User: The target is a carrier domain-containing protein from Actinomycetes.

Target sequence: MTTQTREDISSELLTFIRESFLAGDPEGELDADTPLLELGILNSLNTATLIAHLGERFGVHVPLMDVTATTFKSVRTLSEIVHESLSRK

Starting minibinder sequence: PTLREALEIARREAAREVGDDPELRARLDETYAIFQEEIDEALEEAGEAGAGSLAGQIDVLLERLGERADEVLDANFIQMTLKFVELRERLR

Modelled complex:
């Protein structure tokens, strides 16, 4: 397995969120900087689903102290955290 | 574990993390009460549908949790939900 770049991680997260929470995002509203919490794209259940996906897809664990509005503000922020976690393995 | 046992485990883990902060503990108690109610309803619903397996019970619980509107990120809700999501994946 090659280590994914932050951009690869961002693209996979965008696809997952688009398909899982936005019915494919037919209006094209989602990009890396879209404010996920402010627009209600993520709520407490969707965020838990996303965290489970991070574990399954990337082997990344998100500690309770990192379950914050800053972490899940956007795909950009989240992909940076995921990439850092994978880089430190 | 049963759904009720999984909830108690999750509650104990969360309680250790929040410590003695009265605001955080009050929020944890609110979250726990929500999950108790939803688990009781999910067990009844799953039993009526003949889906009394642990996996079936979790599927009903997660559906019910998804129907509750929550526009604000709640770390306790997320952590408790995550325990059930992880348990469900282990049963696949």
């Amino acid at each position: 397995m090659t280590t994914q770049t932050r951009e690869d991680i961002s693209s996979e997260l965008l696809t997952f969120i688009r398909e899982s929470f936005l019915a494919g995002d037919p209006e094209g509203e989602l990009d890396a900087d879209t404010p996920l919490l402010e627009l209600g794209i993520l709520n407490s259940l969707n965020t838990a689903t996303l965290i489970a996906h991070l574990g399954e897809r990337f082997g990344v664990h998100v500690p309770l102290m990192d379950v914050t509005a800053t972490t899940f503000k956007s795909v950009r922020t989240l992909s940076e955290i995921v990439h850092e976690s994978l880089s430190r393995k | 574990p049963t759904l009720r046992e999984a909830l108690e485990i999750a509650r104990r883990e969360a309680a250790r993390e929040v410590g003695d902060d009265p605001e955080l503990r009050a929020r944890l108690d609110e979250t726990y009460a929500i999950f108790q109610e939803e688990i009781d309803e999910a067990l009844e619903e799953a039993g009526e549908a003949g889906a009394g397996s642990l996996a079936g019970q979790i599927d009903v619980l997660l559906e019910r949790l998804g129907e509750r509107a929550d526009e604000v990120l709640d770390a306790n809700f997320i952590q408790m939900t995550l325990k059930f999501v992880e348990l469900r994946e282990r049963l696949r």

Advisor: None of these binders has been made or assayed, so every structure and binding effect is a prediction.

User: What does E71H/D74E do to the starting binder?

Advisor: It leaves predicted binding about the same, so the start remains the incumbent. Both mutations lie in a binder loop. The start cannot be placed reliably on the target, leaving no old contacts to compare. In the mutant, H71 finds no lasting partner and E74 only grazes target S44.

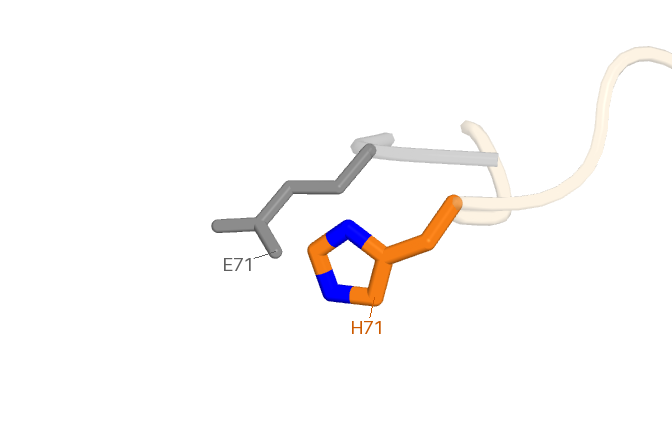
Close-up of E71H, with the old side chain gray and the new one orange; target residues, otherwise blue, are too distant to appear. Throughout, dashed lines are the polar contacts of just the one model drawn; the text follows the consensus of the predictions, so the two can differ.

User: How about D74A/I78M?

Advisor: This mutant ranks worse. It removes a charge from the loop and puts a flexible, unbranched side chain on helix 4. Neither design has a dependable binding position, so contacts cannot explain the decline.

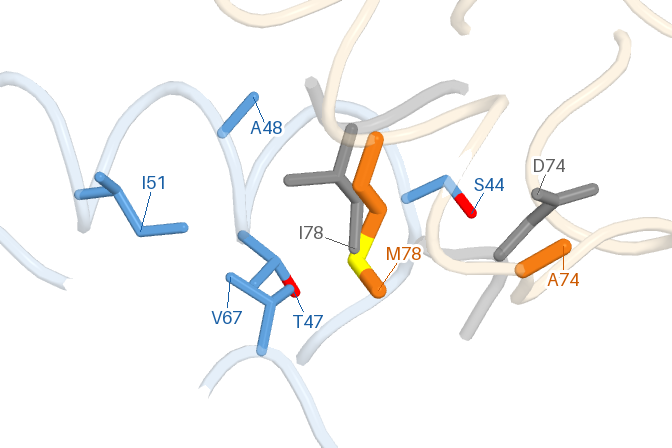
Close-up of D74A/I78M with target S44, T47, A48, I51 and V67.

User: And I78L alone?

Advisor: It also underperforms in silico. Leucine matches isoleucine in size but branches differently, which hints that shape matters here, though the complex remains too uncertain to show how.

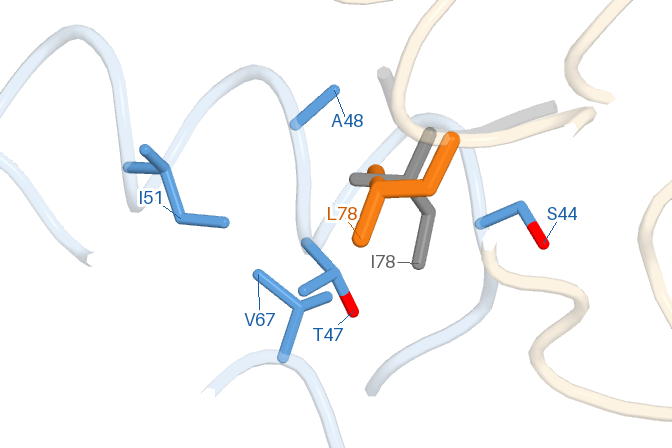
Close-up of I78L with target S44, T47, A48, I51 and V67.

User: What happens with G66K/D74T?

Advisor: The pair is predicted to weaken binding. It adds a positive charge to helix 3 and removes a negative one from the loop. With no reliable placement before or after, the cause is unclear.

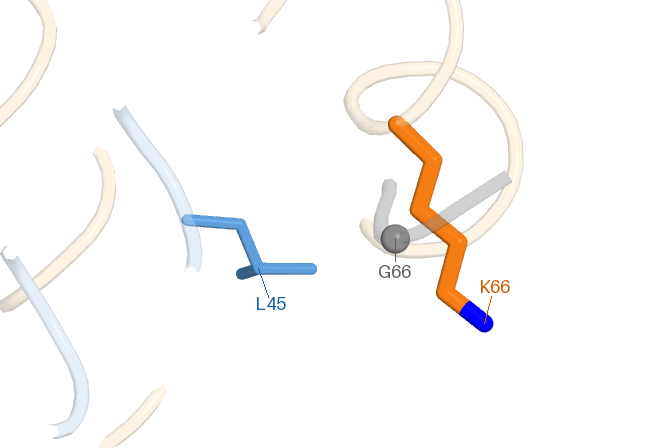
Close-up of G66K with target L45.

User: What about F77L?

Advisor: It ranks about level with the incumbent and is not kept. Exchanging this helix 4 aromatic ring for a smaller aliphatic side chain leaves the binder's placement unresolved.

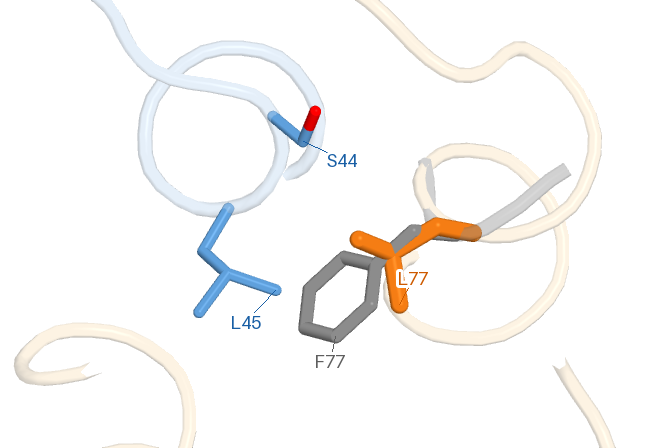
Close-up of F77L with target S44 and L45.

User: And F77Y?

Advisor: Expected affinity is again essentially unchanged. Adding a hydroxyl to the ring does not settle where the binder sits, and the start stays the incumbent.

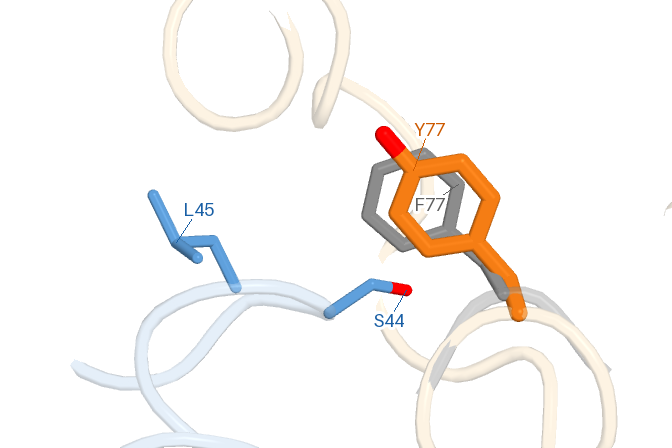
Close-up of F77Y with target S44 and L45.

User: What does N76V do?

Advisor: This mutant is predicted to bind far better and becomes the incumbent. The binder now takes a defined position, with V76, on helix 4, just brushing target L64. So light a contact hardly explains so large a gain. Replacing a polar amide with a small hydrophobic group may suit the neighborhood of that leucine, or help the helix and adjoining loop settle against the target.

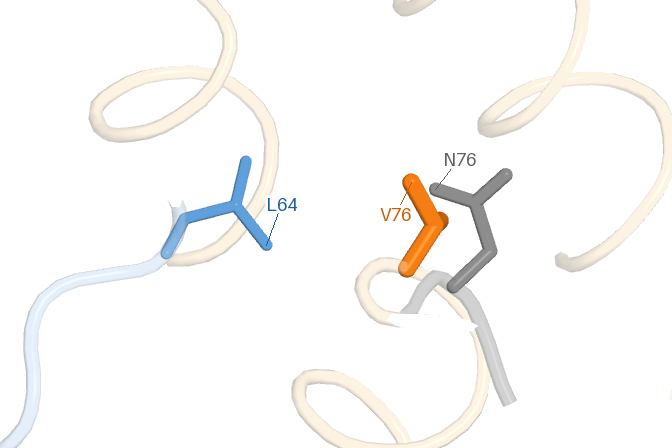
Close-up of N76V with target L64.

User: With V76 in place, how does D74G fare?

Advisor: It ranks far worse. The backbone of binder D74 hydrogen-bonds to target S44, whereas G74 only skims that residue. Binder L73 also loses its packing against target T47, T68 and F72. New contacts from binder A69 to target S44 and binder L82 to target A48 evidently do not compensate. Glycine's flexibility may let the loop slip out of position.

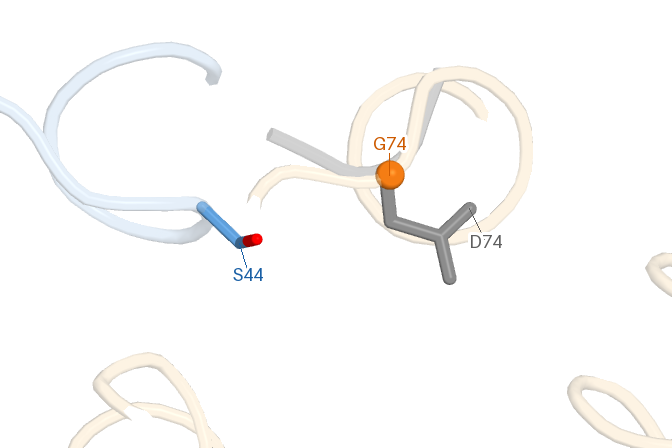
Close-up of D74G with target S44.

User: What does I78L do in this background?

Advisor: It is expected to reduce affinity sharply. Binder I78 nestles among target S44, T47, A48 and V67, and with leucine the binder no longer has a reliable placement. This patch seems to need isoleucine's particular shape, branched close to the backbone, which fits the earlier declines in mutants carrying leucine or methionine.

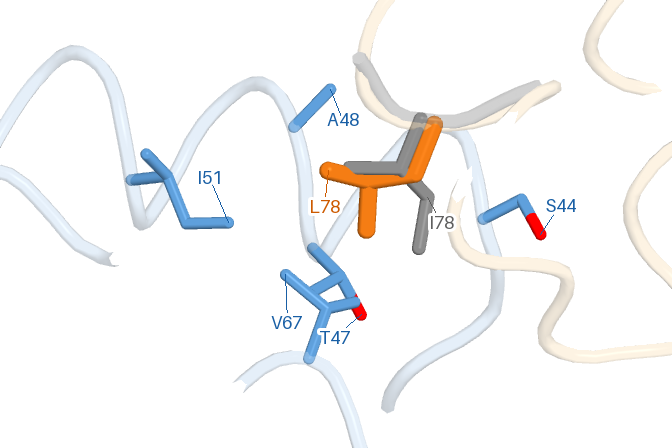
Close-up of I78L with target S44, T47, A48, I51 and V67.

User: And D74T by itself?

Advisor: It underperforms heavily in silico. As with glycine, the backbone hydrogen bond to target S44 gives way to a glancing contact, and binder L73 leaves target T47, T68 and F72. Binder Q79 gains a hydrogen bond to the backbone of target V62, and binder L82 meets target A48, without rescuing it. Since flexible glycine and branched threonine act alike, aspartate may support a loop shape that holds L73 against the target.

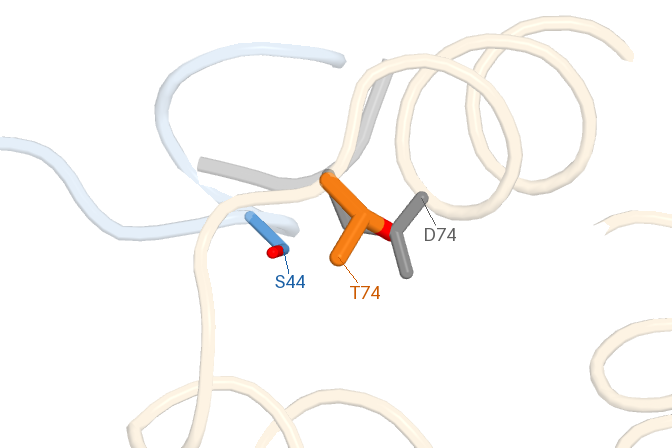
Close-up of D74T with target S44.

User: What about L82V?

Advisor: L82V is predicted to strengthen binding and is carried forward. On helix 4, L82 rests against target I51 and A52; valine keeps both and adds target A48. Binder Q79 now hydrogen-bonds to the backbone of target V62 and lies against target V67, while binder E86 reaches target A52. The shorter side chain probably lets the helix sit closer. The hydrogen bond from binder D74 to target S44 disappears, so that bond itself appears dispensable.

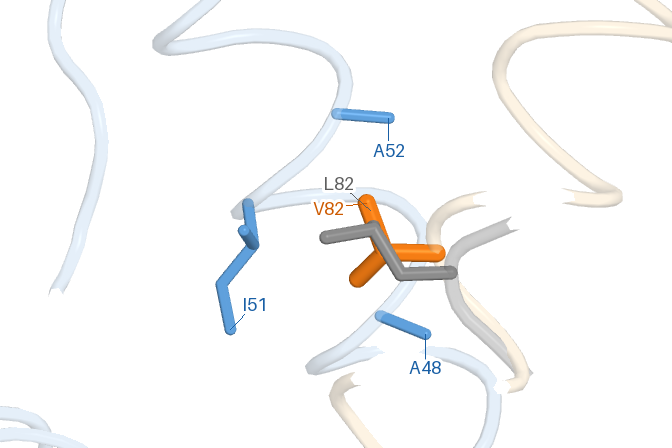
Close-up of L82V with target A48, I51 and A52.

User: How does E17W/T81D compare?

Advisor: It is predicted to bind far worse. Binder E17, on helix 1, hydrogen-bonds to target H61 and the backbone of target L64, and also leans on that leucine. Binder T81, on helix 4, sits against target A48. The mutant has no well-defined position on the target. Tryptophan cannot accept hydrogen bonds as glutamate does, and aspartate puts a charge beside a nonpolar methyl group, so either or both could be responsible.

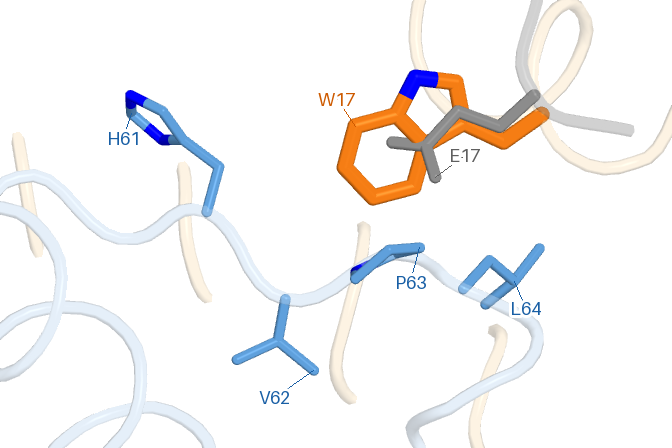
Close-up of E17W with target H61, V62, P63 and L64.

User: What comes of V72P/F77Y?

Advisor: This mutant outperforms the incumbent in silico and replaces it. In the binder loop, V72 only grazes target S44, while P72 lightly touches target L42, N43, S44 and T47. Binder F77 has no consistent partner, whereas Y77 brushes target S44. Binder E89 also no longer lies near the like-charged target E56. Proline may stiffen the loop in a useful shape, and repulsion may ease. F77Y alone is neutral only in a different background, so neither mutation can take sole credit.

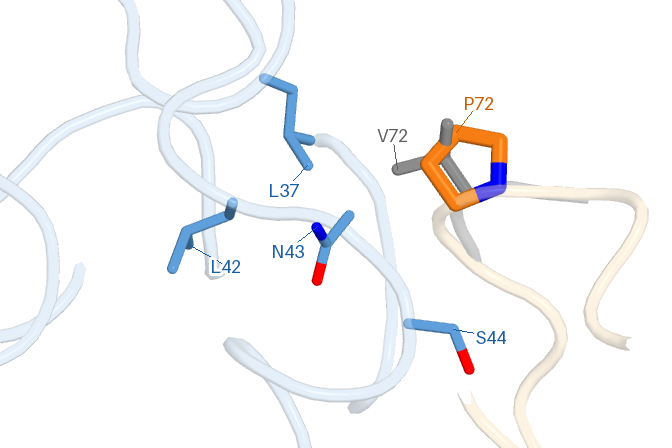
Close-up of V72P with target L37, L42, N43 and S44.

User: What does Q79I change?

Advisor: Predicted binding hardly moves, and the incumbent stays. Q79, on helix 4, hydrogen-bonds to the backbone of target V62 and packs against target L64 and V67. Isoleucine retains only the L64 contact. It may be cheaper to bury than an amide, offsetting the lost interactions.

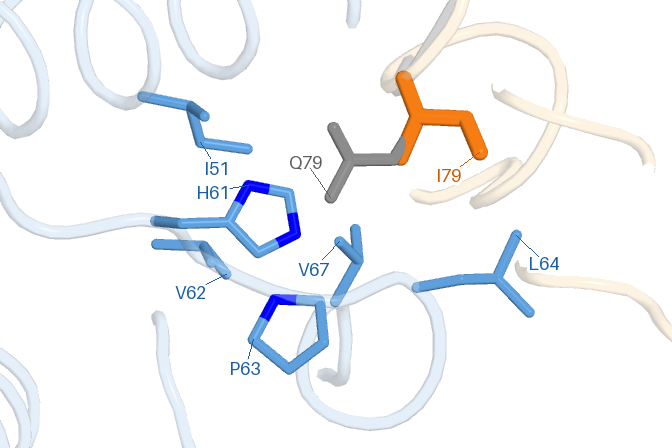
Close-up of Q79I with target I51, H61, V62, P63, L64 and V67.

User: And L73P/V82A?

Advisor: Together they are expected to reduce affinity. In the incumbent, loop residue L73 covers target L37, T68 and A69, but proline makes no lasting contact. Binder A82 keeps target A48 and I51 but loses target A52, which binder E86 also leaves as it nears the like-charged target E56. Binder V76 and V85 gain packing on target L64 and T49, respectively. Lost hydrophobic coverage plausibly outweighs those gains, though the mutations' effects cannot be separated.

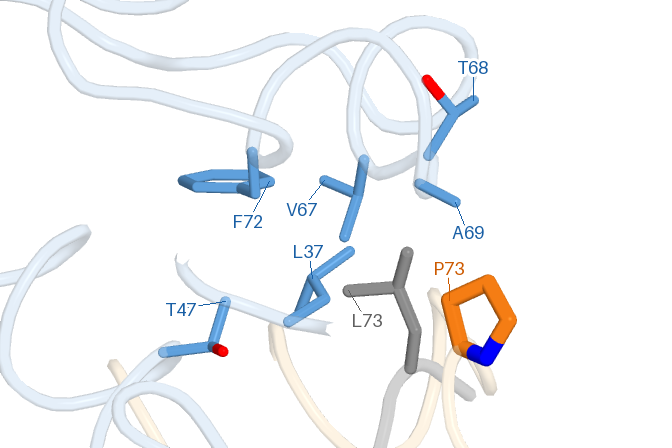
Close-up of L73P with target L37, T47, V67, T68, A69 and F72.

User: What about E48A in the binder?

Advisor: It ranks about the same and is not adopted. Neither glutamate nor alanine at this helix 2 position steadily contacts the target, which probably explains the indifference.

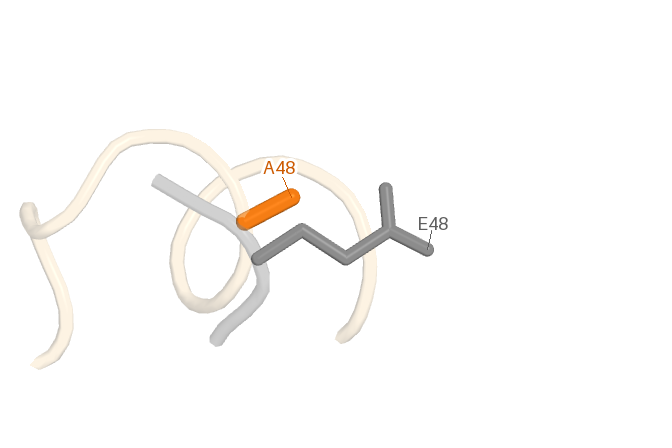
Close-up of binder E48A, with no target residue near enough to draw.

User: How does V85M fare?

Advisor: V85M is predicted to weaken binding greatly. On helix 4, V85 touches target A52, while methionine spreads across target L45, A48, T49 and A52. However, binder L62 loses target L45, binder E86 loses target A52, and binder E89 presses against the like-charged target E56. The longer side chain seems to gain its contacts by disturbing the fit around it.

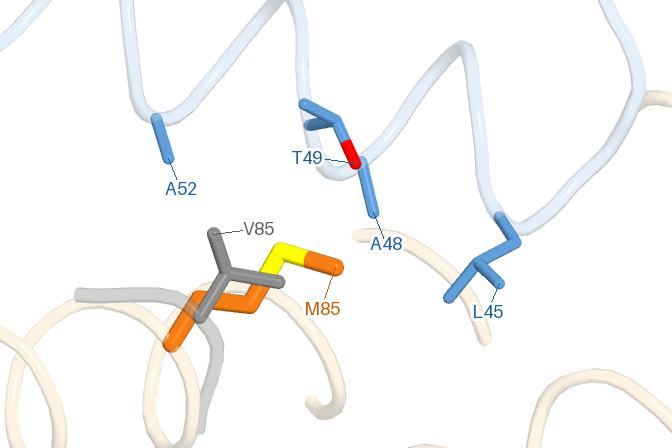
Close-up of V85M with target L45, A48, T49 and A52.

User: And L62F?

Advisor: It ranks worse. Both side chains reach target L45 from helix 3. With phenylalanine, binder Y77 settles onto target S44 and binder V85 onto target A48 and T49, while binder E86 loses target A52. The bulkier ring may nudge helix 4 into a less favorable position.

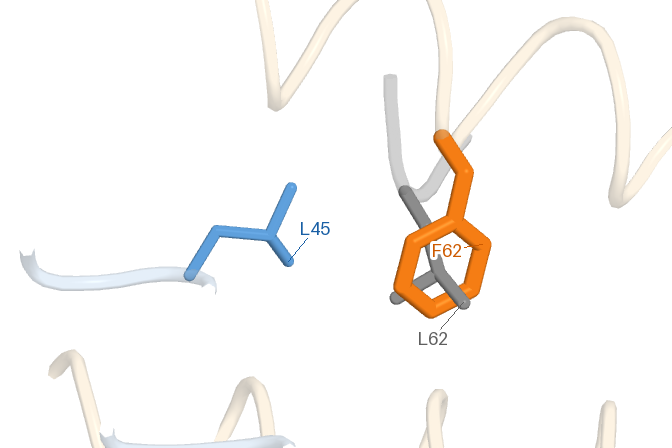
Close-up of L62F with target L45.

User: What does Y77F/E86K do?

Advisor: This mutant is predicted to bind worse. On helix 4, F77 packs against target S44, which Y77 only brushes, and K86 rests on target A52 just as E86 does. These contacts do not explain the decline, which could come from the lost hydroxyl, the reversed charge or both.

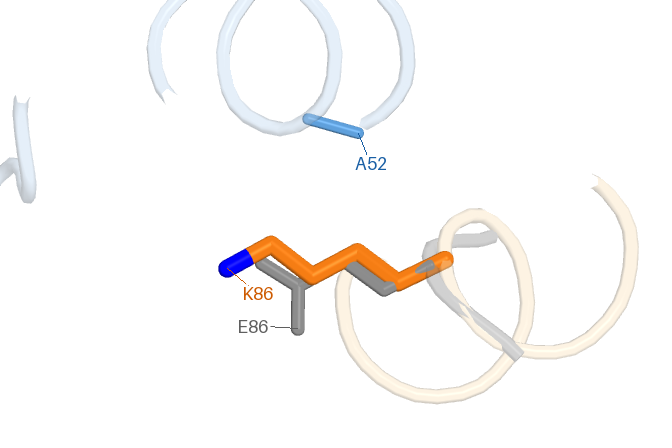
Close-up of E86K with target A52.

User: Which design is best overall?

Advisor: The incumbent, carrying V72P/N76V/F77Y/L82V, ranks far better than the start and has a confidently predicted interface.

Its sequence: PTLREALEIARREAAREVGDDPELRARLDETYAIFQEEIDEALEEAGEAGAGSLAGQIDVLLERLGERADEPLDAVYIQMTVKFVELRERLR

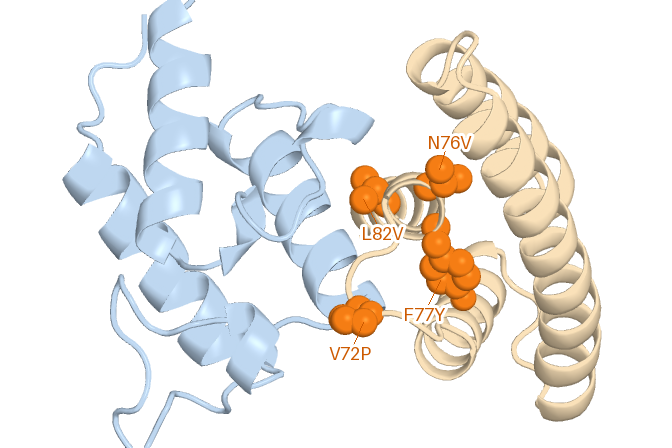
The whole final complex, with the target pale blue, the binder pale orange and the side chains that differ from the start as orange spheres.

User: What does this target want from a binder?

Advisor: The predictions favor a closely fitted, largely hydrophobic helix 4 across target S44, T47, A48, I51, A52, L64 and V67. On the binder, that means isoleucine at 78 and compact valines at 76, 82 and 85, supported by A75, T81 and E86. Position 79 accepts either hydrogen-bonding glutamine or nonpolar isoleucine.

Around that helix, they favor binder E17 hydrogen-bonding to target H61 and the backbone of target L64, binder L62 against target L45, and binder L73 over target L37, T68 and A69. Binder D74 appears to support the loop, and P72 and Y77 are favored as a pair.

They disfavor extra bulk at binder positions 62 and 85, leucine at 78, and glycine or threonine at 74. E17W/T81D, L73P/V82A and Y77F/E86K are also disfavored, though only as pairs. Overall, predicted binding benefits from side chains that fit this surface without displacing their neighbors or pushing acidic residues toward target E56.